# Fitting a helical minibinder to a YCII-related protein

An exposed protein surface that mixes greasy and charged side chains poses an awkward problem: a binder has to cover the hydrophobic ones without stripping water from charges it cannot pair. The target here, a YCII-related domain-containing protein from Lactococcus allomyrinae, presented such a surface, formed mostly by a helical stretch beside a strand.

Target sequence: MLRFCFEQDWSGLSAPDSIFERKTMITILLYTIGENVTREQIMSVFPRHKAWVDQFVDEQKIMGIGTFADPLKDGAMGLFPNMELAEEFVARDPFVKEGIVTKVKLKEWAGQFFTSIVR

Starting minibinder, 82 residues: HISRREMAEATRELIERLERDPGSLTPEVSEEFLRRLREYIEQQRSGRERWFFSFPYAMVEGAGGDVPLVLMILRTMLAELQ

Predicted structure:
């Protein structure tokens, strides 16, 4: 049987994995800046962090990046096409290696972007 | 509207001012510089440019009157603008 129905036999439906495959999910990276890290320490490392980010942008391995409004309190976020690319980014990020970022979370997100915008 | 050259000139001028007179860093001076930097960021079509300068913006905004820190941030910006 090449088909199966959402409600019985009326339609074929592939296993849910074809709709929710991990490789179609966006990986969310969440960084927390260390509690005792100063702005001076952040800025001293930032040029090396920027070079790493620039490499990922040039290679089209990152979808988005930004800080929360208060980055020392709330940190930063990155968006990646898959878990493997997010892990590669974290593994060699100067902010992680040099102790600016002390906590890393990776989450897979099956998000939906809408086009309607409230004025 | 502010061009890359104009933003670099504004950044360099503030660096020179603070090197000559650290006490000249007042909230009014910071707010005016941040207003120009925000305008520059918002004019960029490149997401990478918008990202890069948004980070120094946030650091200057949080630096208060810490002149050594502000100089460090401004020098990082100027290197990219040139």
């Amino acid at each position: 049987m090449l088909r199966f129905c959402f409600e019985q036999d009326w339609s074929g439906l592939s296993a849910p994995d074809s709709i929710f495959e991990r490789k179609t999910m966006i990986t969310i990276l969440l960084y927390t800046i260390g509690e005792n890290v100063t702005r001076e320490q952040i800025m001293s490392v930032f040029p090396r962090h920027k070079a790493w980010v620039d490499q990922f942008v040039d290679e089209q391995k990152i979808m988005g990046i930004g800080t929360f409004a208060d980055p020392l309190k709330d940190g930063a976020m990155g968006l990646f096409p898959n878990m493997e690319l997010a892990e590669e980014f974290v593994a060699r990020d100067p902010f992680v290696k040099e102790g600016i970022v002390t906590k890393v979370k990776l989450k897979e997100w099956a998000g939906q972007f809408f086009t309607s915008i409230v004025r | 509207h502010i061009s890359r050259r104009e933003m670099a000139e504004a950044t360099r001028e503030l660096i020179e001012r603070l090197e000559r007179d650290p006490g000249s860093l007042t909230p009014e001076v910071s707010e005016e510089f941040l207003r120009r930097l925000r305008e520059y960021i918002e004019q960029q079509r490149s997401g990478r440019e918008r990202w890069f300068f948004s980070f120094p913006y946030a650091m200057v905004e949080g630096a208060g009157g810490d002149v050594p820190l502000v100089l460090m941030i401004l020098r990082t910006m100027l290197a990219e603008l040139q």

All structures and outcomes described here came from computation, and none from experiment.

The binder's third and fourth helices faced a hydrophobic patch around the target's Met43 and Phe46, bordered by the target's Arg39, Glu40, Lys50, Asp54 and Asp58. Each variant was built on, and compared with, the best design so far, called the reference.

## 1. F52W, G62W and L69D

With F52W, G62W and L69D, predicted affinity fell sharply. On helix 3, the binder's Phe52 had rested against target Phe46 and Lys50. Tryptophan there left Phe46 for target Val53 and Asp54, hydrogen-bonding to the latter. Binder Trp62 and Asp69 both engaged target Arg39, the aspartate through a salt bridge, but these gains apparently did not make up for the disturbed packing.

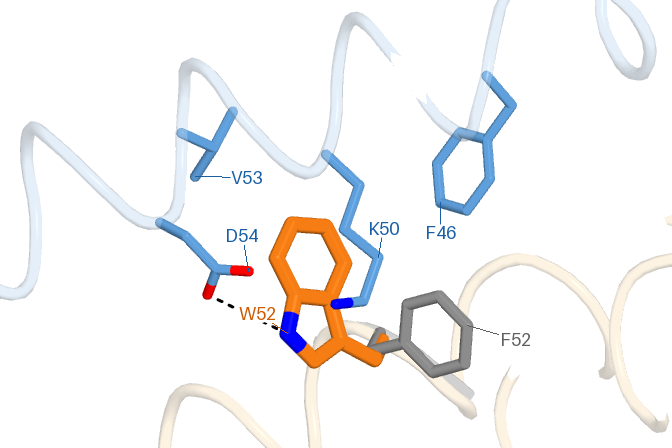
F52W beside target Phe46, Lys50, Val53 and Asp54, with the old side chain gray, the new one orange and target residues blue. Dashes in these pictures mark polar contacts in a single prediction; some don't hold up in repeat predictions, and the text doesn't count them.

## 2. A10L and A58R

The pair A10L and A58R was predicted to be advantageous. Neither of the binder's alanines had made steady contact with the target, and Leu10 on helix 1 made none either. Binder Arg58 on helix 3 reached target Pro71. That extension of the interface may have helped, though leucine could also have stabilized the binder's fold. Both edits were carried forward.

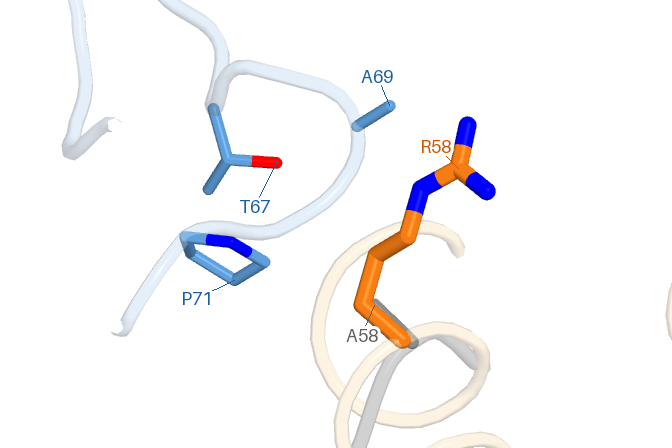
A58R with target Thr67, Ala69 and Pro71.

## 3. F52N, A63E and T76F

Combining F52N, A63E and T76F gave a much weaker predicted binder. No reliable bound structure emerged, so explanations are tentative. Asparagine removed the ring facing target Phe46, glutamate added a charge near target Arg39, and phenylalanine may have been too bulky where the binder's Thr76 had met target Met43.

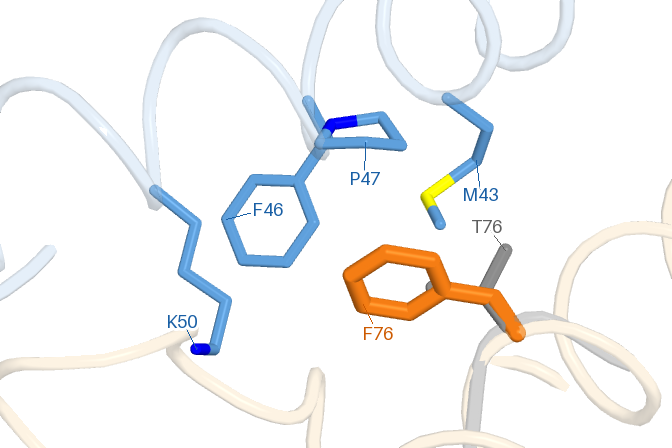
T76F, overlaid on the earlier design's pose, with target Met43, Phe46, Pro47 and Lys50.

## 4. F55Y and M72F

Predicted binding was weaker with F55Y and M72F. The binder's Phe55, on helix 3, had sat among target Ile42, Met43, Phe46 and Thr67. Tyrosine lost Met43 and gained target Phe95, perhaps shifting to accommodate its hydroxyl. On helix 4, binder Phe72 kept the methionine's partners, although a rigid ring may have fitted them less well.

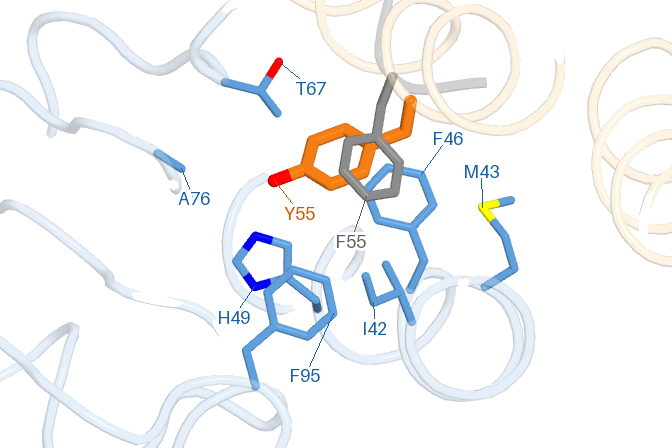
F55Y among target Ile42, Met43, Phe46, His49, Thr67, Ala76 and Phe95.

## 5. F55T and L69I

The edits F55T and L69I were predicted to be damaging. Of the target residues that the binder's Phe55 had covered, the short threonine reached only Phe46. Binder Ile69 merely grazed target Arg39 and Glu40, which leucine had lain against. Both β-branched replacements thinned the packing, and such residues also tend to suit helices less well.

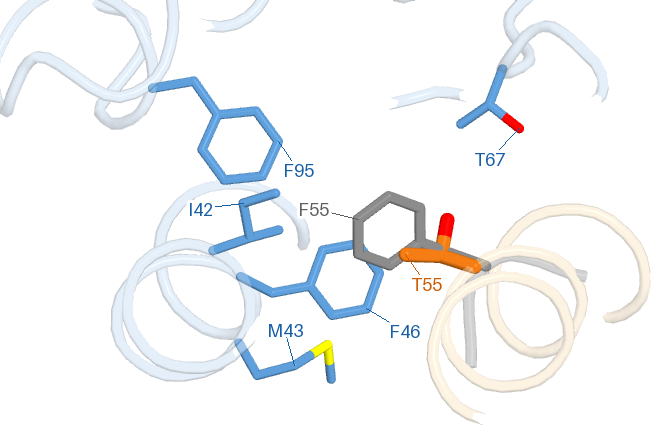
F55T with target Ile42, Met43, Phe46, Thr67 and Phe95.

## 6. F52D and I73T

A variant carrying F52D and I73T was expected to be a far weaker binder. Its Asp52 made no lasting contact, plausibly because a small, charged side chain could not replace a ring against target Phe46. Binder Thr73 still met target Met43. The pose also shifted, with binder Arg50 taking over Arg48's salt bridges to target Asp54 and Asp58.

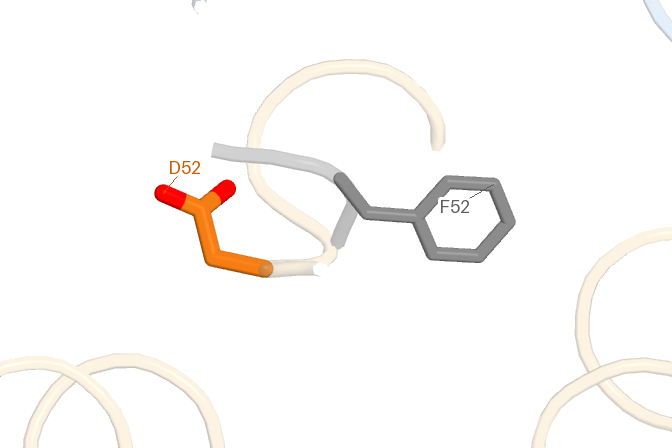
F52D, with the old binder overlaid on the new pose and no target residue near enough to draw.

## 7. F52E, F55S and I73V

Predicted affinity dropped steeply with F52E, F55S and I73V, and the binder could not be placed with confidence. Both phenylalanines facing target Phe46 had become polar, while valine shortened a side chain facing target Met43. Probably too little hydrophobic surface remained.

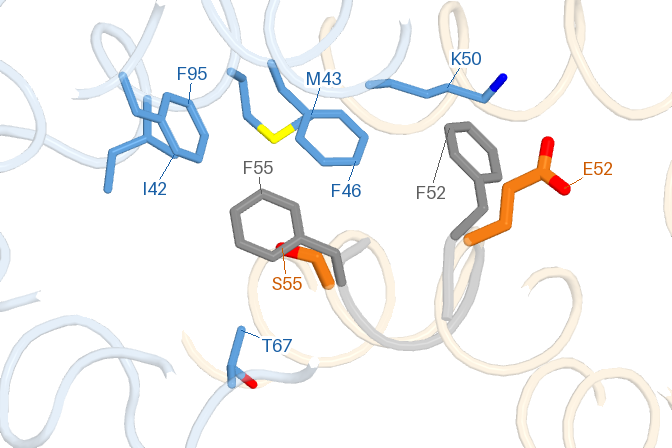
F55S and F52E, superimposed on the earlier pose, with target Ile42, Met43, Phe46, Lys50, Thr67 and Phe95.

## 8. L25F, R45S and P56N

With L25F, R45S and P56N, predicted affinity rose. The binder's loop positions 25 and 45 had no steady target contact before or after. Binder Asn56, unlike the proline, brushed target Met43 and Phe46. Binder Thr76 also gained Phe46, while Phe55 lost target Ile42 and Met43.

These contacts did not clearly explain the gain. Proline lacks the backbone NH that helices use for hydrogen bonding, so replacing it may have relaxed helix 3, but that edit was not tested alone. All three edits entered the reference.

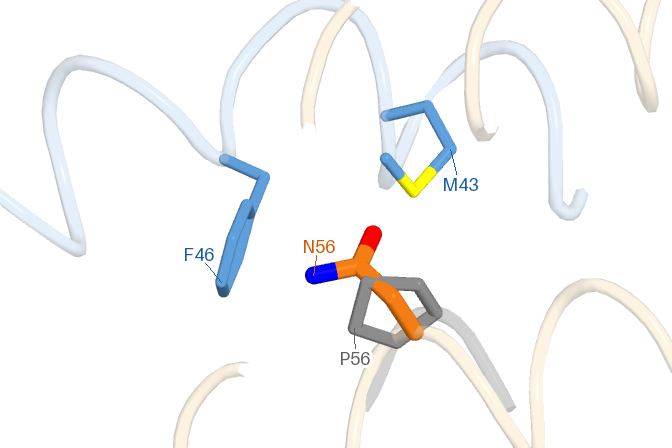
P56N next to target Met43 and Phe46.

## 9. R48K and N56Y

Together, R48K and N56Y weakened predicted binding. The binder's Lys48 preserved the arginine's salt bridges to target Asp54 and Asp58. Binder Tyr56 pressed against target Phe46, while binder Trp51 left Phe46, Lys50 and Val53 for the target's Gly66 and Thr67. The added ring may have displaced an established one.

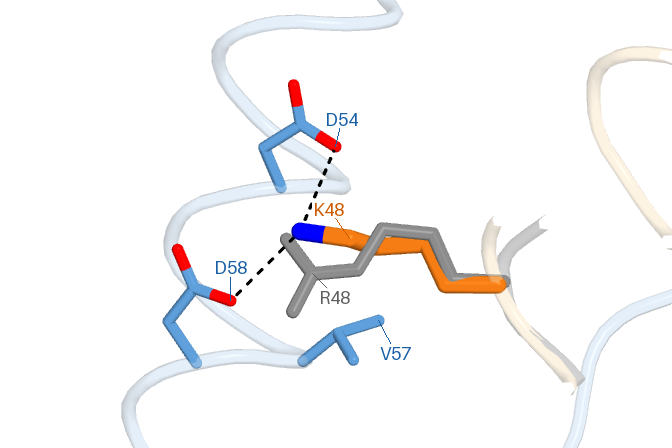
R48K facing target Asp54, Val57 and Asp58.

## 10. G62A and M72D

The variant with G62A and M72D was expected to be a weaker binder. In the reference, the binder's Gly62 made a backbone hydrogen bond to target Arg39, which gave way to simple packing with alanine. Binder Met72 had covered target Met43 and Ser44, whereas aspartate only skimmed Met43 and brought a negative charge near target Glu40. Either change could have been costly.

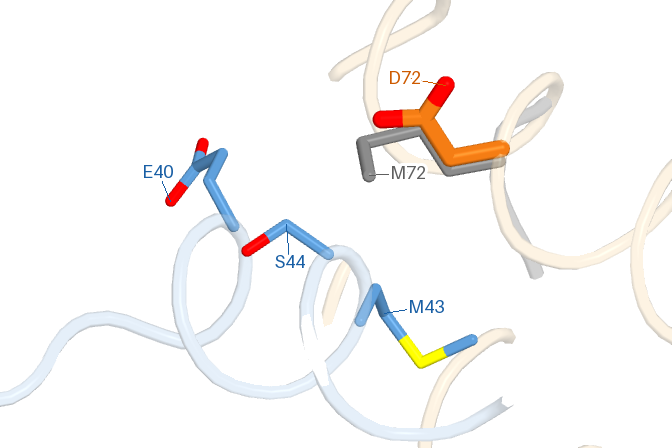
M72D with target Glu40, Met43 and Ser44.

## 11. F52M, L69K and I73L

The set F52M, L69K and I73L was predicted to be severely damaging, and yielded no trustworthy complex. Methionine kept binder position 52 hydrophobic but offered no flat ring to target Phe46. Lysine might have been repelled by target Arg39, and leucine changed the shape presented to target Met43.

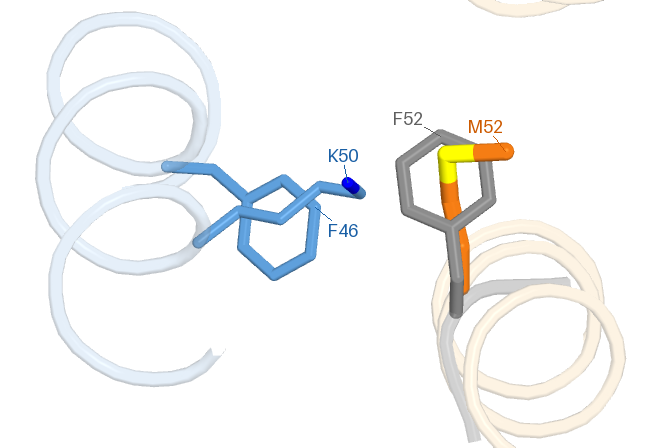
F52M near target Phe46 and Lys50.

## 12. F55R, N56H and A63L

Predicted binding was far weaker after F55R, N56H and A63L, with no dependable pose. Arginine put a charge where the binder's Phe55 had met target Phe46 and Thr67, likely an expensive place to shed water. The other edits enlarged side chains that had only lightly touched the target.

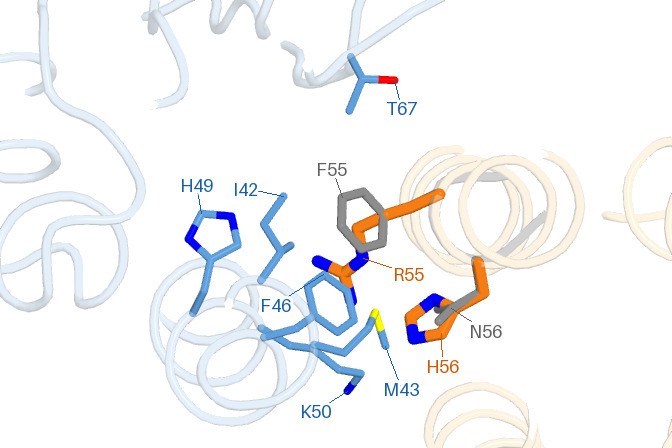
F55R and N56H, placed on the earlier pose, with target Ile42, Met43, Phe46, His49, Lys50 and Thr67.

## 13. R48Y, F55Y and M59A

Introducing R48Y, F55Y and M59A cut predicted affinity heavily and left the binding mode uncertain. Binder Tyr48 could not form salt bridges with the target's aspartates, and Tyr55 added a hydroxyl near the hydrophobic patch. Alanine was probably too short to replace binder Met59 across target Arg39, Ile42 and Met43.

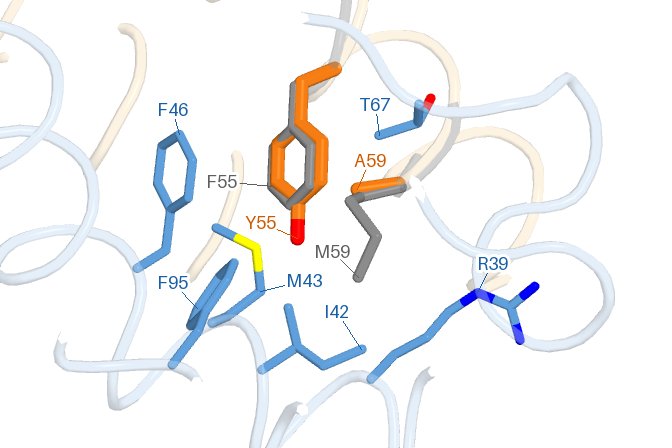
F55Y and M59A, overlaid on the earlier pose, with target Arg39, Ile42, Met43, Phe46, Thr67 and Phe95.

## 14. R48K and N56W

Pairing R48K with N56W was predicted to be strongly damaging. Binder Lys48 again kept the salt bridges. Binder Trp56 settled against target Phe46 and Lys50, while binder Phe52 lost Phe46 and Trp51 lost Lys50. Only position 56 differed from variant 9, so tryptophan fared worse than tyrosine there, presumably by crowding its neighbors more.

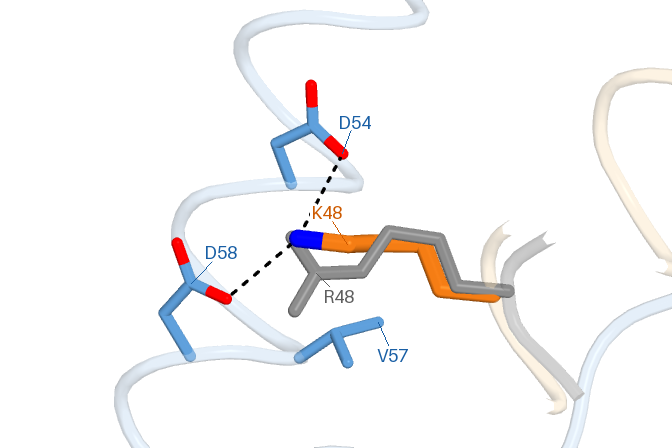
R48K alongside target Asp54, Val57 and Asp58.

## 15. A63Q, I73P and E80D

With A63Q, I73P and E80D came a large fall in predicted affinity, and no convincing bound arrangement. Proline may have kinked helix 4 where the binder's Ile73 met target Met43. Aspartate shortened the binder's reach toward its salt-bridge partner, target Lys50, while glutamine added bulk near target Arg39.

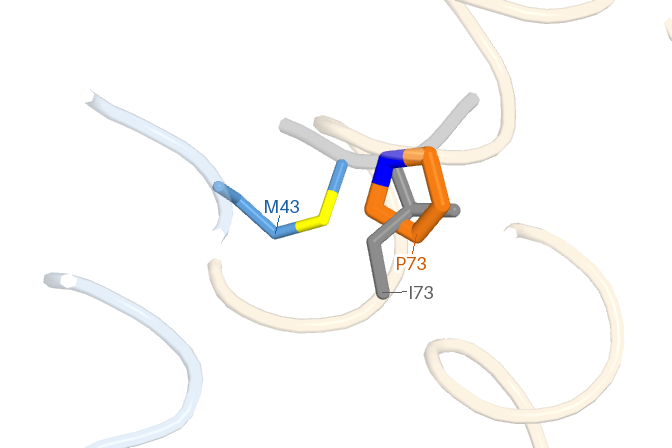
I73P beside target Met43.

## 16. F52G, I73L and E80M

A much weaker binder was expected from F52G, I73L and E80M. Lacking a side chain, binder Gly52 hardly reached target Phe46 and Lys50. Binder Met80 packed against both in place of the glutamate's salt bridge, and Leu73 retained target Met43. Binder Glu49 paired with Lys50 instead, but Arg48 lost its bridge to target Asp54. The rearrangement seemed a poor substitute for the original contacts.

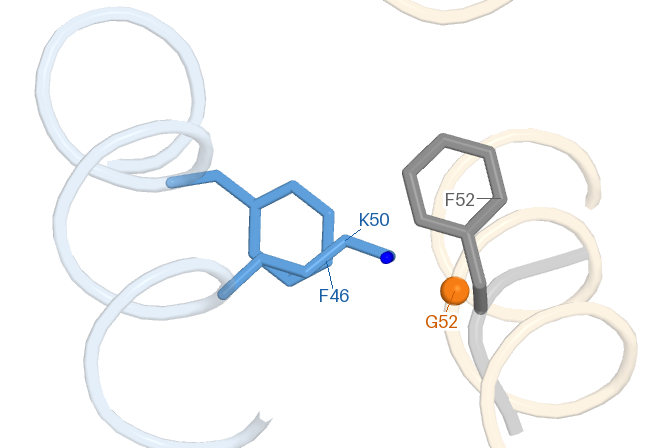
F52G with target Phe46 and Lys50.

## 17. F55W, G62E and M72R

Predicted affinity fell a long way with F55W, G62E and M72R, and the complex could not be modelled reliably. Tryptophan may have overfilled the space by target Phe46 and Thr67. The other edits placed charges at the binder's close approach to target Arg39 and against hydrophobic target Met43.

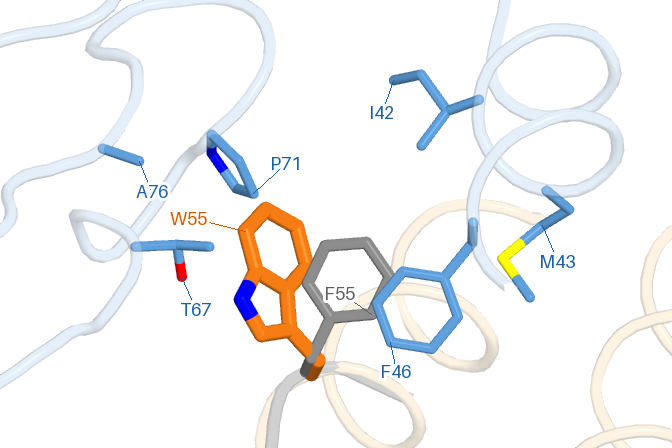
F55W, superimposed on the earlier pose, with target Ile42, Met43, Phe46, Thr67, Pro71 and Ala76.

## 18. R58Y and M59D

The neighboring edits R58Y and M59D made predicted binding much weaker, leaving no credible pose. By then the binder's Arg58 only brushed target Thr67, Phe68 and Ala69. The likelier problem was therefore binder Asp59, a short, charged group facing hydrophobic target Ile42 and Met43, though the edits were not separated.

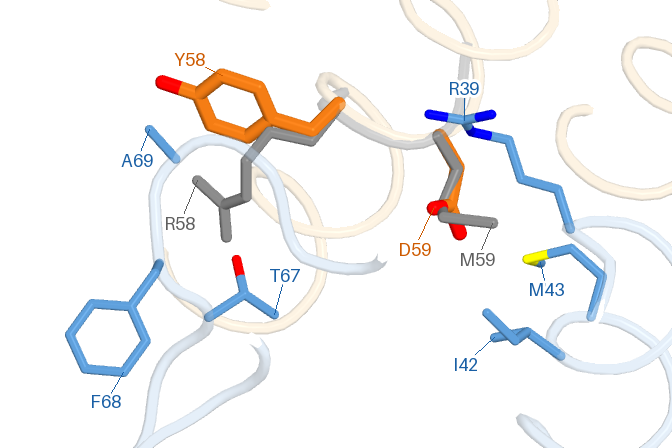
M59D and R58Y, placed on the earlier pose, with target Arg39, Ile42, Met43, Thr67, Phe68 and Ala69.

## 19. R48Y, F55S and L69M

The combination of R48Y, F55S and L69M was predicted to be highly damaging. Where the binder would sit was unresolved. It had lost both the charge facing target Asp54 and Asp58 and a ring facing target Phe46, probably more serious changes than a hydrophobic swap beside target Arg39 and Glu40.

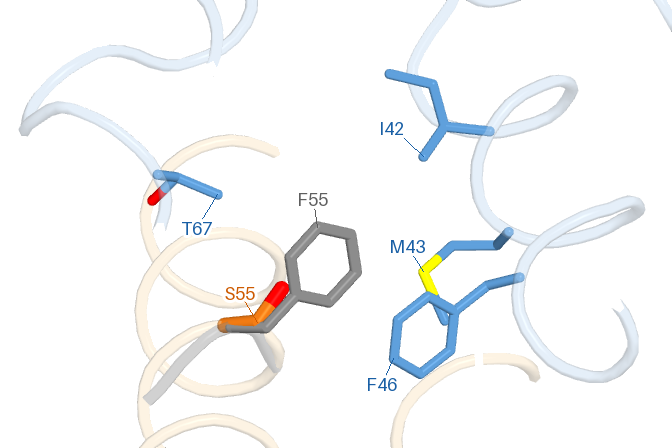
F55S, overlaid on the earlier pose, with target Ile42, Met43, Phe46 and Thr67.

## What this target wants from a binder

The best design was variant 8, carrying A10L, L25F, R45S, P56N and A58R. Its interface was confidently modelled, and its predicted binding was stronger than that of the starting design.

Final sequence: HISRREMAELTRELIERLERDPGSFTPEVSEEFLRRLREYIEQQSSGRERWFFSFNYRMVEGAGGDVPLVLMILRTMLAELQ

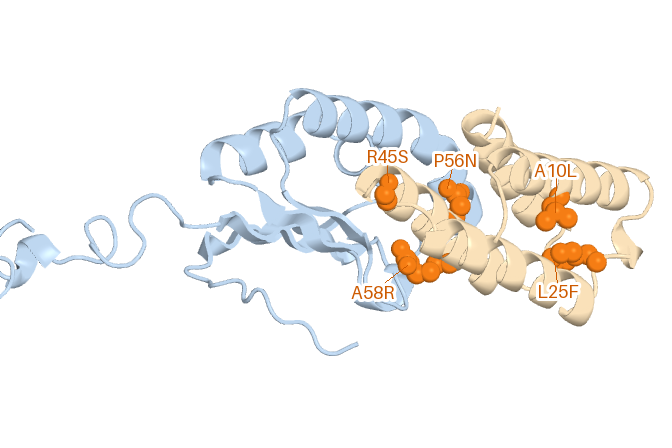
The final complex, with the target pale blue, the binder pale orange and side chains that differ from the start as orange spheres.

Because edits always came in groups, preferences at individual positions remain inferences. The predictions favored an aromatic cluster on helix 3, with binder Trp51, Phe52 and Phe55 around target Phe46. Every variant that replaced either phenylalanine fared worse, even when the replacement was another aromatic residue. They also favored covering target Met43 with binder Met59, Met72, Ile73 and Thr76, and keeping binder Leu69 against target Arg39 and Glu40.

At the rim, the favored design paired binder Arg48 with target Asp54 and Asp58, and binder Glu80 with target Lys50, while the backbone of binder Gly62 hydrogen-bonded to target Arg39.

The predictions argued against charged or undersized side chains over the hydrophobic patch, large rings at binder position 56, and prolines within the contacting helices. The gains came from positions that had made no steady target contact, with the central side chains left in place.